The starting design is a nanobody that lies across a helix and a neighbouring strand of its target, citrate lyase holo-[acyl-carrier protein] synthase from Lactobacillales. All structures and binding effects described here are computed, and none is measured.

Target sequence: MYKRVFDGATVDLTDMLEAREKRSLRQQQLFAQFPHGTLLCATLNIPGPIKRSETLRLIFDQVMDEVLAQLDGEKILFQKQLDQKTGIEFYLMTLEKASTVKQKMMAIEQTQSIGRLFDLDVLVMANGHMKGLSRRELGLPTRRCLICEADAKECGRSRKHSVEEMQIKIVELIKEFMKEDEYGENPNN

Starting nanobody: QVQLVESGGSLVQPGGSLRLSCAASGRTLSVYGMGWFRQAPGKEREFVAAISIDGRSTNYADSAKGRFTLSRDNTKNTVYLQMNSLKPDDTAVYYCAASPNYDPETSPSSYQYWGQGTQVTVSS

Co-folded model of the target and the binder:
């Protein structure tokens, strides 16, 4: 299982900085086209130098199916998935209210074993700049650490967990998800 | 999950016509871009046609332009490929596929869900 999750290409800091810059540019371009929309930008939180694999792509696809099922399809203006060695990215622009979209995305992040691996960012254009909706501004619980259930930002600042520990936990969450899927045979095992 | 089932493949004479259907279950197609691909024996899977989520934009392979028409009916959760003026070179297994992308995509890597295929044979 570990090898199948982390069997992709290795990326370095330059790759990740370029990916981050391109992601910011894509977000700006989407708001230039849809200035009054709500933007969802979905990524996986994967520690270590391997950010993409076929196993991670299949998991990403399944969670995006749930995202699409929760949204009002008639209000969707744009959607696109990018499959890159630096990770998989999904972009969606909607006319739904940003607070409603954020609550729906938090529910996905919290309720599935693998949902905790996702960063489902909700952004709007406010006063000429992009603004992400925060859980705190909406009075919602903060994100929890994958391993110890402490506040994720506090746990990250303390650097309590190694990359290997986080990767092992991710494999455990993926195994748990695949056991949940045993009732419907997965042809790509 | 989206499950796609193609139908309508058969044996036809050169110059004949066929209509392929792709029915979806599990999820609605209204949030997916749709495409048709084909694979002949010993060849790689090749793009045939694609249609945007809203049905307003299409893209056809050069081999399909003017002969094939792709349409979608979201109320029936189905896409159709009307194939006219069929040639022996059109003999292949035809696959329906669904993409998370709004616009028509020509690369198989942009499609995450695939049907099992339907055989089209054009032979005298």
């Amino acid at each position: 299982m570990y090898k199948r999750v982390f069997d992709g290409a290795t990326v370095d800091l330059t790759d990740m900085l370029e990916a981050r810059e391109k992601r910011s540019l894509r977000q700006q371009q989407l708001f230039a086209q849809f200035p009054h929309g709500t933007l969802l930008c979905a990524t996986l939180n994967i520690p270590g130098p391997i950010k993409r694999s076929e196993t991670l792509r299949l998991i990403f696809d399944q969670v995006m199916d749930e995202v699409l099922a929760q949204l009002d399809g008639e209000k969707i203006l744009f959607q696109k998935q990018l499959d890159q060695k630096t990770g998989i990215e999904f972009y969606l622009m909607t006319l739904e209210k940003a607070s409603t979209v954020k609550q729906k995305m938090m529910a996905i992040e919290q309720t599935q074993s693998i949902g905790r691996l996702f960063d489902l960012d909700v952004l709007v254009m406010a006063n000429g700049h992009m603004k992400g909706l925060s859980r705190r501004e909406l009075g919602l619980p903060t994100r929890r650490c994958l391993i110890c259930e402490a506040d994720a930002k506090e746990c990250g600042r303390s650097r309590k967990h190694s990359v290997e520990e986080m990767q092992i936990k991710i494999v455990e969450l993926i195994k748990e998800f695949m056991k949940e899927d045993e009732y419907g045979e997965n042809p790509n095992n | 999950q989206v499950q796609l089932v193609e139908s309508g493949g058969s044996l036809v004479q050169p110059g004949g016509s066929l209509r392929l259907s792709c029915a979806a279950s599990g999820r609605t197609l209204s949030v997916y871009g749709m495409g048709w691909f084909r694979q002949a024996p010993g060849k790689e899977r090749e793009f045939v046609a694609a249609i945007s989520i809203d049905g307003r934009s299409t893209n056809y392979a050069d081999s399909a332009k003017g002969r094939f028409t792709l349409s979608r009916d979201n109320t029936k959760n189905t896409v159709y490929l009307q194939m006219n003026s069929l040639k022996p070179d059109d003999t292949a297994v035809y696959y329906c596929a669904a993409s998370p992308n709004y616009d028509p995509e020509t690369s198989p890597s942009s499609y995450q869900y695939w049907g099992q295929g339907t055989q089209v044979t054009v032979s005298s």

Numbering runs sequentially along each chain, without an antibody scheme. Along the target's helix, the nanobody's CDR1 (Arg27, Val31, Tyr32) meets Asp65, Glu66 and Leu68, while the end of CDR3 (Gln112, Tyr113) meets Asp61 and Asp65. Pro100, Asn101 and Tyr102 of CDR3 follow the target's strand from Leu77 to Gln81, and Ile53 of CDR2 rests against target Gln79.

The first edit, R27N, replaces the arginine that forms a salt bridge with target Glu66. Predicted affinity falls sharply. The nanobody can no longer be placed reliably, probably because short, neutral asparagine cannot supply the charge pair with the acidic helix.

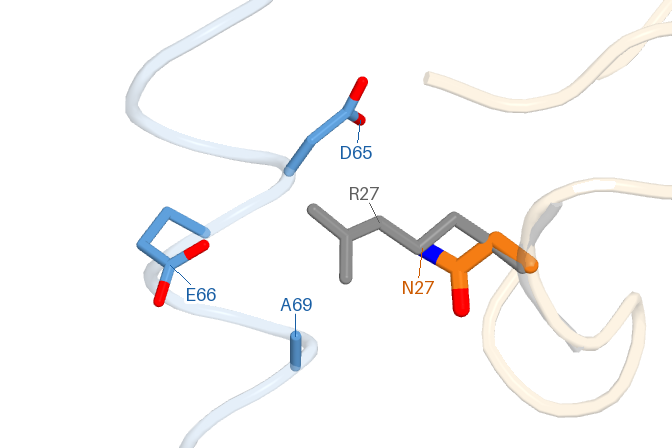
R27N is overlaid on the earlier pose near target Asp65, Glu66 and Ala69, with the old side chain gray, the new one orange and target residues blue. Each close-up shows one of several predicted models, with close polar atoms joined by dashes; some don't hold up in repeat predictions, and the text doesn't count them.

R27K/Y113F alters the same salt bridge and removes the hydroxyl of Tyr113, which hydrogen bonds to target Asp65 and lies against it. This design is expected to be a much weaker binder than the start. Its pose is uncertain even though the positive charge remains. Lysine's shorter reach, the missing hydroxyl or both could be responsible.

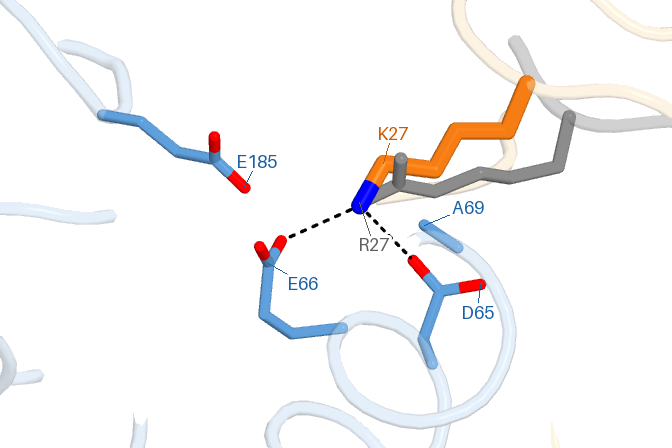
R27K is shown with target Asp65, Glu66 and Ala69.

Y102D replaces a CDR3 tyrosine that covers target Leu77 and Phe78 and pairs backbone to backbone with Gln79. The edit is predicted to impair binding severely. No dependable pose emerges, which suggests that a small, charged side chain suits this hydrophobic patch poorly.

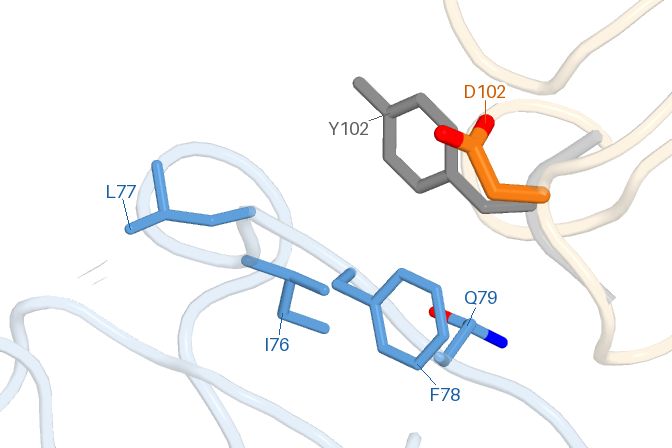
Y102D is overlaid on the earlier pose beside target Leu77, Phe78 and Gln79.

Y102M exchanges that same ring over target Leu77 and Phe78 for methionine. Predicted affinity rises, and this becomes the best design so far. Met102 keeps the Phe78 contact and the backbone bond to Gln79, while the backbone of nanobody Gln1 gains a hydrogen bond to target Asp65. A flexible hydrophobic chain may fit the strand more easily, although the contacts do not clearly explain the gain.

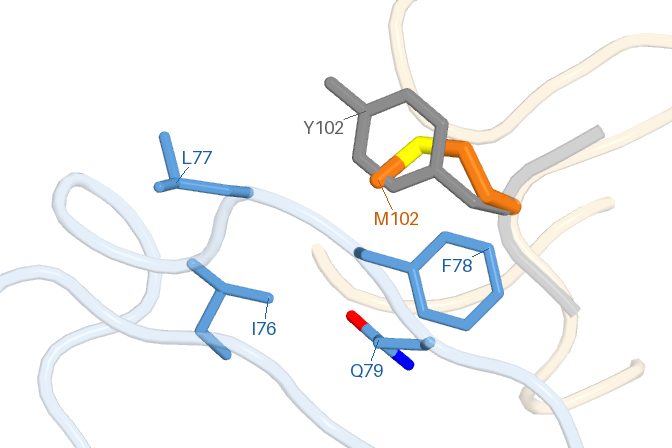
Y102M is shown with target Leu77, Phe78 and Gln79.

With Met102 carried forward, Y32M replaces the CDR1 tyrosine that hydrogen bonds to target Asp65 and touches Leu68. The result is expected to be a far weaker binder. The model finds no convincing pose, plausibly because methionine offers neither a rigid ring nor a donor for the aspartate.

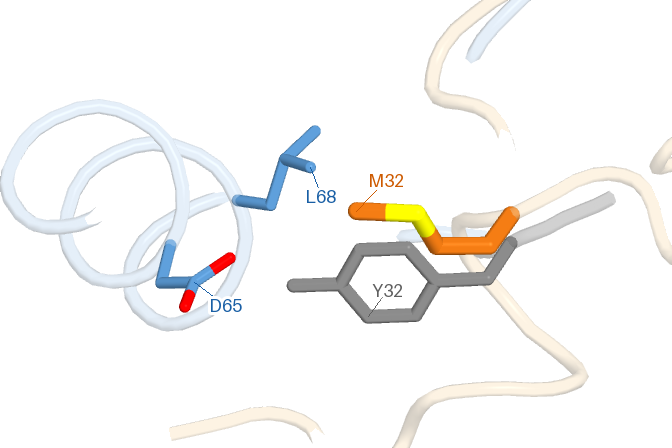
Y32M is shown with target Asp65 and Leu68.

P100F changes a CDR3 proline that touches target Gln81 and bonds through its backbone to Gln79. The edit is predicted to improve binding and is kept. Phe100 preserves both contacts and also reaches target Asp61, Met64, Asp65, Leu68 and Phe90, between helix and strand. The nanobody loses its Gln1 bond and the contact of Tyr32 with target Leu68. The gain could reflect the new packing or simply release from proline's backbone constraint.

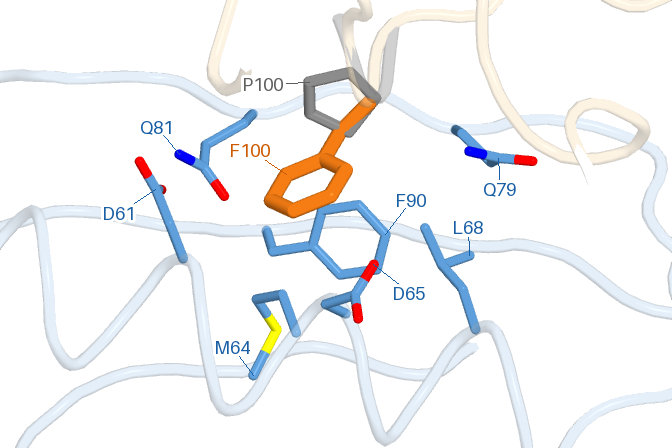
P100F is shown among target Met64, Leu68, Gln81 and Phe90.

N101D puts a negative charge on a CDR3 residue that lies against target Lys80 and hydrogen bonds to the backbone of Gln81. Predicted affinity falls. Asp101 retains both contacts and adds a salt bridge with Lys80, so the contacts do not account for the loss. The cost of stripping water from a carboxylate may outweigh the new pairing.

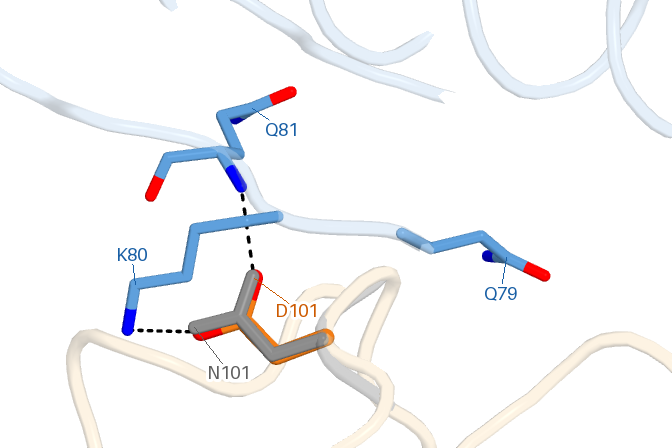
N101D is shown with target Gln79, Lys80 and Gln81.

F100S removes the ring that sits among target Met64, Leu68, Phe90 and their neighbours. Predicted affinity is essentially unchanged, and Phe100 stays in the best design so far. Ser100 keeps only the backbone bond to target Gln79, while nanobody Tyr32 regains target Leu68. The earlier gain may therefore owe more to losing proline than to adding a ring.

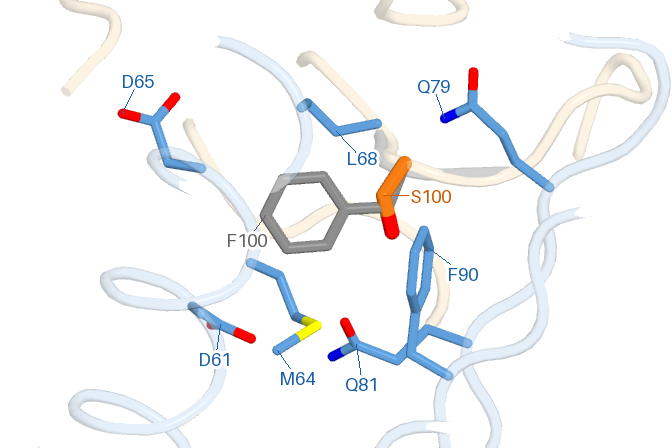
F100S is shown among target Met64, Leu68, Gln79 and Phe90.

R27E reverses the charge of an arginine that now forms salt bridges with target Asp65 and Glu66 and touches Ala69. This design is expected to be a much weaker binder. It has no reliable pose, consistent with lost charge pairs and repulsion from the acidic helix.

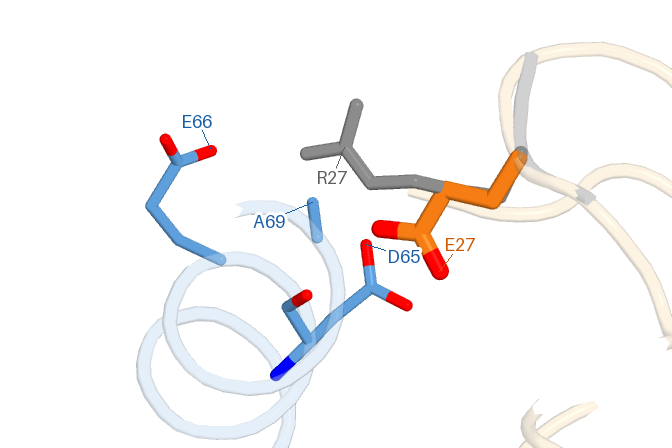
R27E is overlaid on the earlier pose near target Asp65, Glu66 and Ala69.

F100Y adds a hydroxyl to the ring lodged between the target's helix and strand. The edit is predicted to impair binding. Tyr100 keeps the packing and hydrogen bonds to target Asp65 and the backbone of Asp61. However, nanobody Arg27 loses its salt bridge with Asp65, and nanobody Gln112 leaves Asp61. The hydroxyl appears to compete for partners that other residues already use.

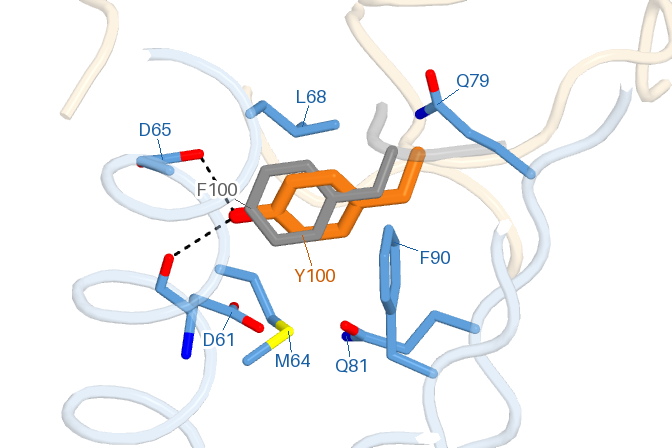
F100Y is shown among target Asp61, Met64, Asp65 and Leu68.

V31K/F100I changes both Val31, which touches target Leu68, and the Phe100 ring that meets the same leucine; each also bonds through its backbone to target Gln79. The design is expected to be a stronger binder, and both edits are carried forward. The backbone bonds persist. Lys31 lies along target Leu68 and Gly73 and hydrogen bonds to the backbones of Leu68 and Leu71, while Ile100 contacts target Met64, Leu68, Gln81 and Phe90. Nanobody Tyr32, Met102 and Tyr111 gain contacts with target Leu68, Gln79 and Arg57, respectively. Lysine may cap the end of the helix, and isoleucine may leave its neighbours more room, but their contributions cannot be separated.

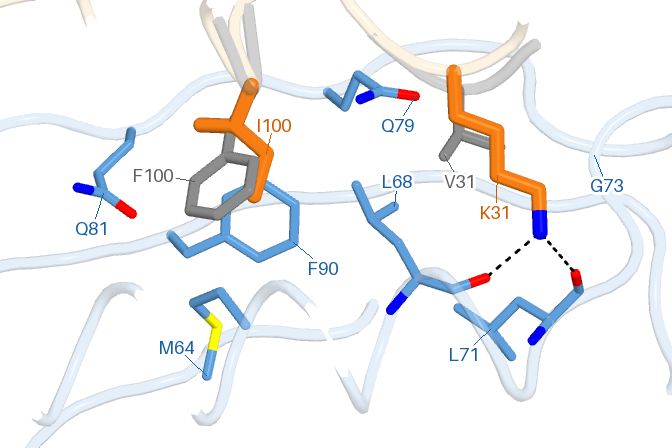
V31K/F100I is shown with target Met64, Leu68, Leu71, Gly73 and Phe90.

K31L/Y32R replaces the lysine bonded to that target backbone and the tyrosine that meets target Asp65 and Leu68. Predicted affinity falls steeply. The nanobody shifts, leaving Leu31 without a lasting contact and Arg32 bonded to target Gln79. Its Ser30 and Ser109 find new partners, but its Ile53, Ile100 and Met102 each lose some packing. Together the edits seem to loosen the hold of CDR1 on the helix.

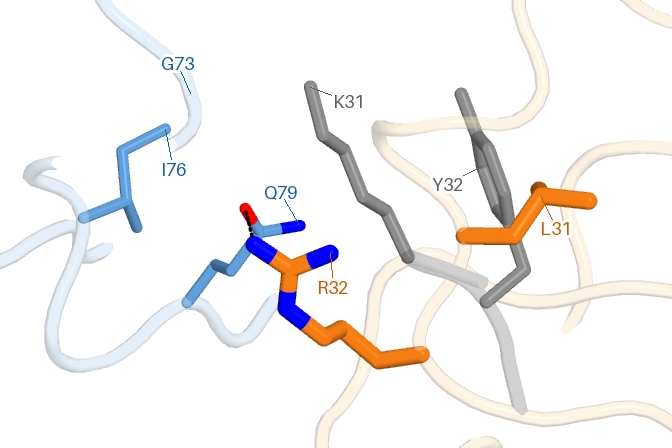
K31L/Y32R is shown near target Gly73, Ile76 and Gln79, with the old binder overlaid on the new pose.

R27N/N101E removes the arginine paired with target Asp65 and Glu66 and places an acid at the position touching target Lys80 and Gln81. The pair is predicted to impair binding greatly. No trustworthy pose results. R27N alone has a similar effect on the starting design, so it may suffice here, and the share of Glu101 is unknown.

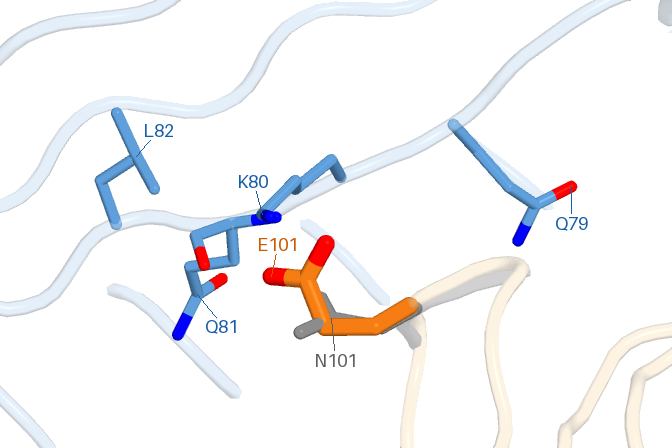
N101E is overlaid on the earlier pose beside target Lys80 and Gln81.

E105D shortens a CDR3 glutamate that only grazes target Lys80. Predicted affinity holds about level, and the edit is not kept. Asp105 makes no persistent contact, suggesting a peripheral position.

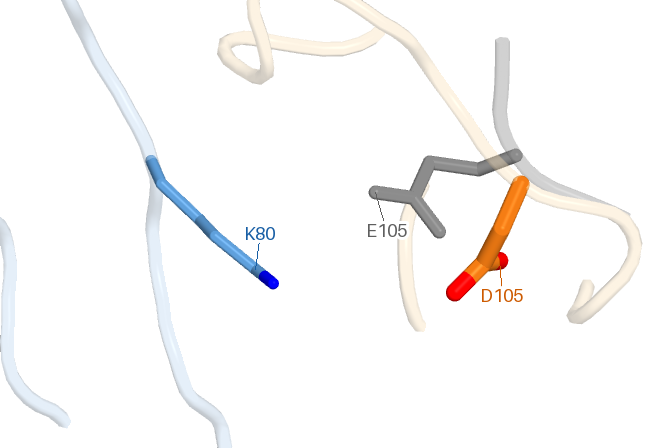
E105D is shown with target Lys80.

R27F/N101V puts hydrophobic side chains in place of the arginine bridging target Asp65 and Glu66 and the asparagine bonded to the target's Gln81 backbone. A far weaker binder is expected. The pose is unresolved, probably because neither replacement can make those polar interactions, though the loss cannot be assigned to one edit.

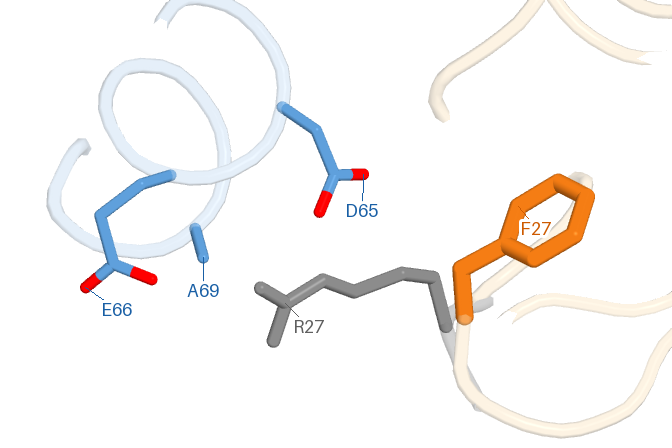
R27F is overlaid on the earlier pose near target Asp65, Glu66 and Ala69.

R27Y/E105I changes the same salt-bridging arginine along with the glutamate at the edge of target Lys80. Predicted affinity falls a long way. The complex again lacks a credible pose. Loss of the positive charge is the likelier cause, since Glu105 has so little contact, but isoleucine is not tested alone.

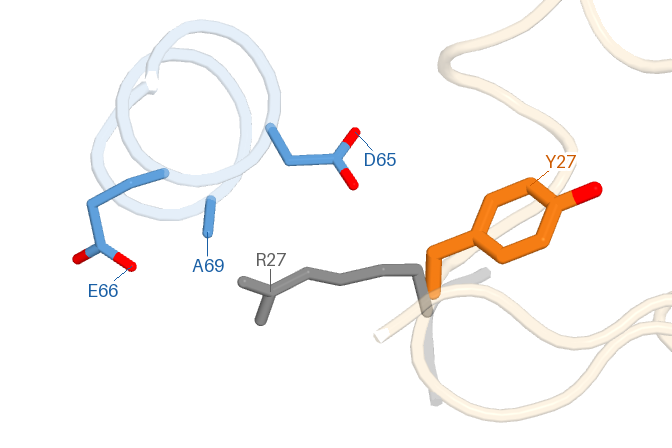
R27Y is shown with target Asp65, Glu66 and Ala69.

M102S/Q112N shortens the methionine now lying over target Leu77, Phe78 and Gln79 and the glutamine touching target Asp61. These edits are predicted to impair binding. Ser102 keeps the backbone pairing and adds a hydrogen bond to the Gln79 backbone, and Asn112 adds one to Asp61. The methionine's packing disappears, however, and the new polar bonds may not make up for it.

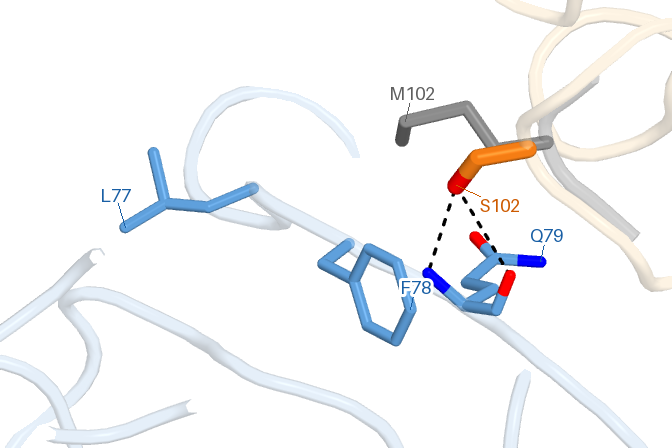
M102S is shown with target Leu77, Phe78 and Gln79.

I100Y/Y113G replaces the isoleucine among target Met64, Leu68 and Phe90 and the tyrosine now bonded to the target's Asp61 backbone. The design is expected to be a much weaker binder. Tyr100 again bonds to target Asp61 and Asp65, but Gly113 has no stable contact. Nanobody Ser109 and Tyr111 lose their backbone bonds to target Arg57, and Met102 its packing against target Gln79. Both edits may contribute, by unsettling the end of CDR3.

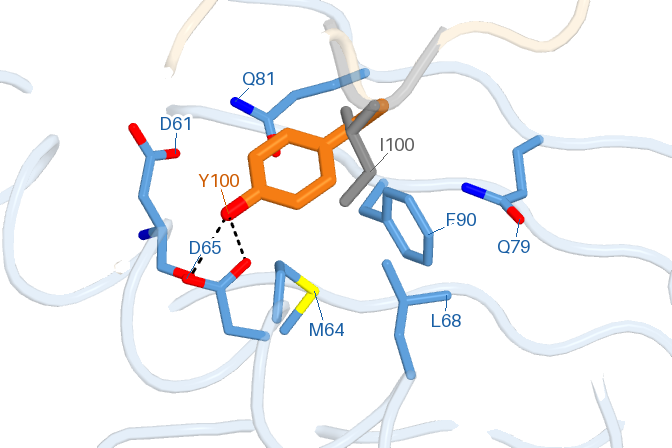
I100Y is shown among target Asp61, Met64, Asp65 and Leu68.

The best design overall is V31K/P100I/Y102M relative to the start. It is expected to be a much stronger binder, and its interface is modelled with confidence.

Final nanobody: QVQLVESGGSLVQPGGSLRLSCAASGRTLSKYGMGWFRQAPGKEREFVAAISIDGRSTNYADSAKGRFTLSRDNTKNTVYLQMNSLKPDDTAVYYCAASINMDPETSPSSYQYWGQGTQVTVSS

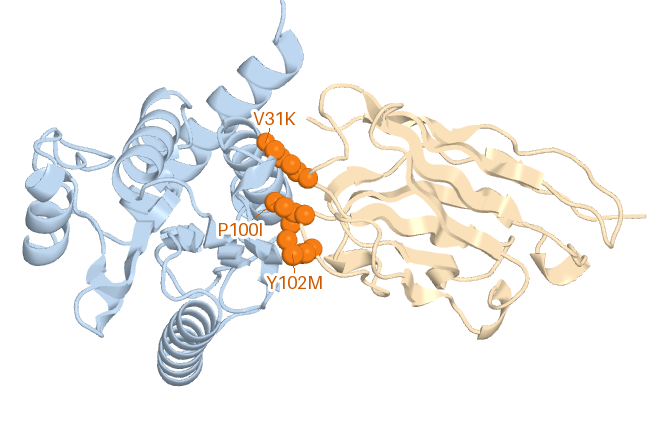
The whole final complex shows the target in pale blue, the binder in pale orange and the side chains that differ from the start as orange spheres.

The predictions favor a binder that holds both the target's acidic helix and the adjacent strand. On the helix, they favor Arg27 against target Asp65 and Glu66 and Tyr32 against target Asp65 and Leu68; every design that replaces either is predicted to bind far more weakly. Lys31 at the helix end and Tyr113 near target Asp61 also appear useful, although both are tested only in paired edits. On the strand, the favored design makes backbone hydrogen bonds from positions 31, 100 and 102 to target Gln79, keeps neutral Asn101, and lays hydrophobic Met102 over target Leu77 and Phe78. Position 100 carries isoleucine, but phenylalanine and serine perform alike there, so bulk seems optional.

The predictions argue against proline or tyrosine at binder position 100 and against acids at 27, 101 and 102. They also show that an added salt bridge or hydrogen bond need not raise predicted affinity, particularly when existing contacts are lost in exchange.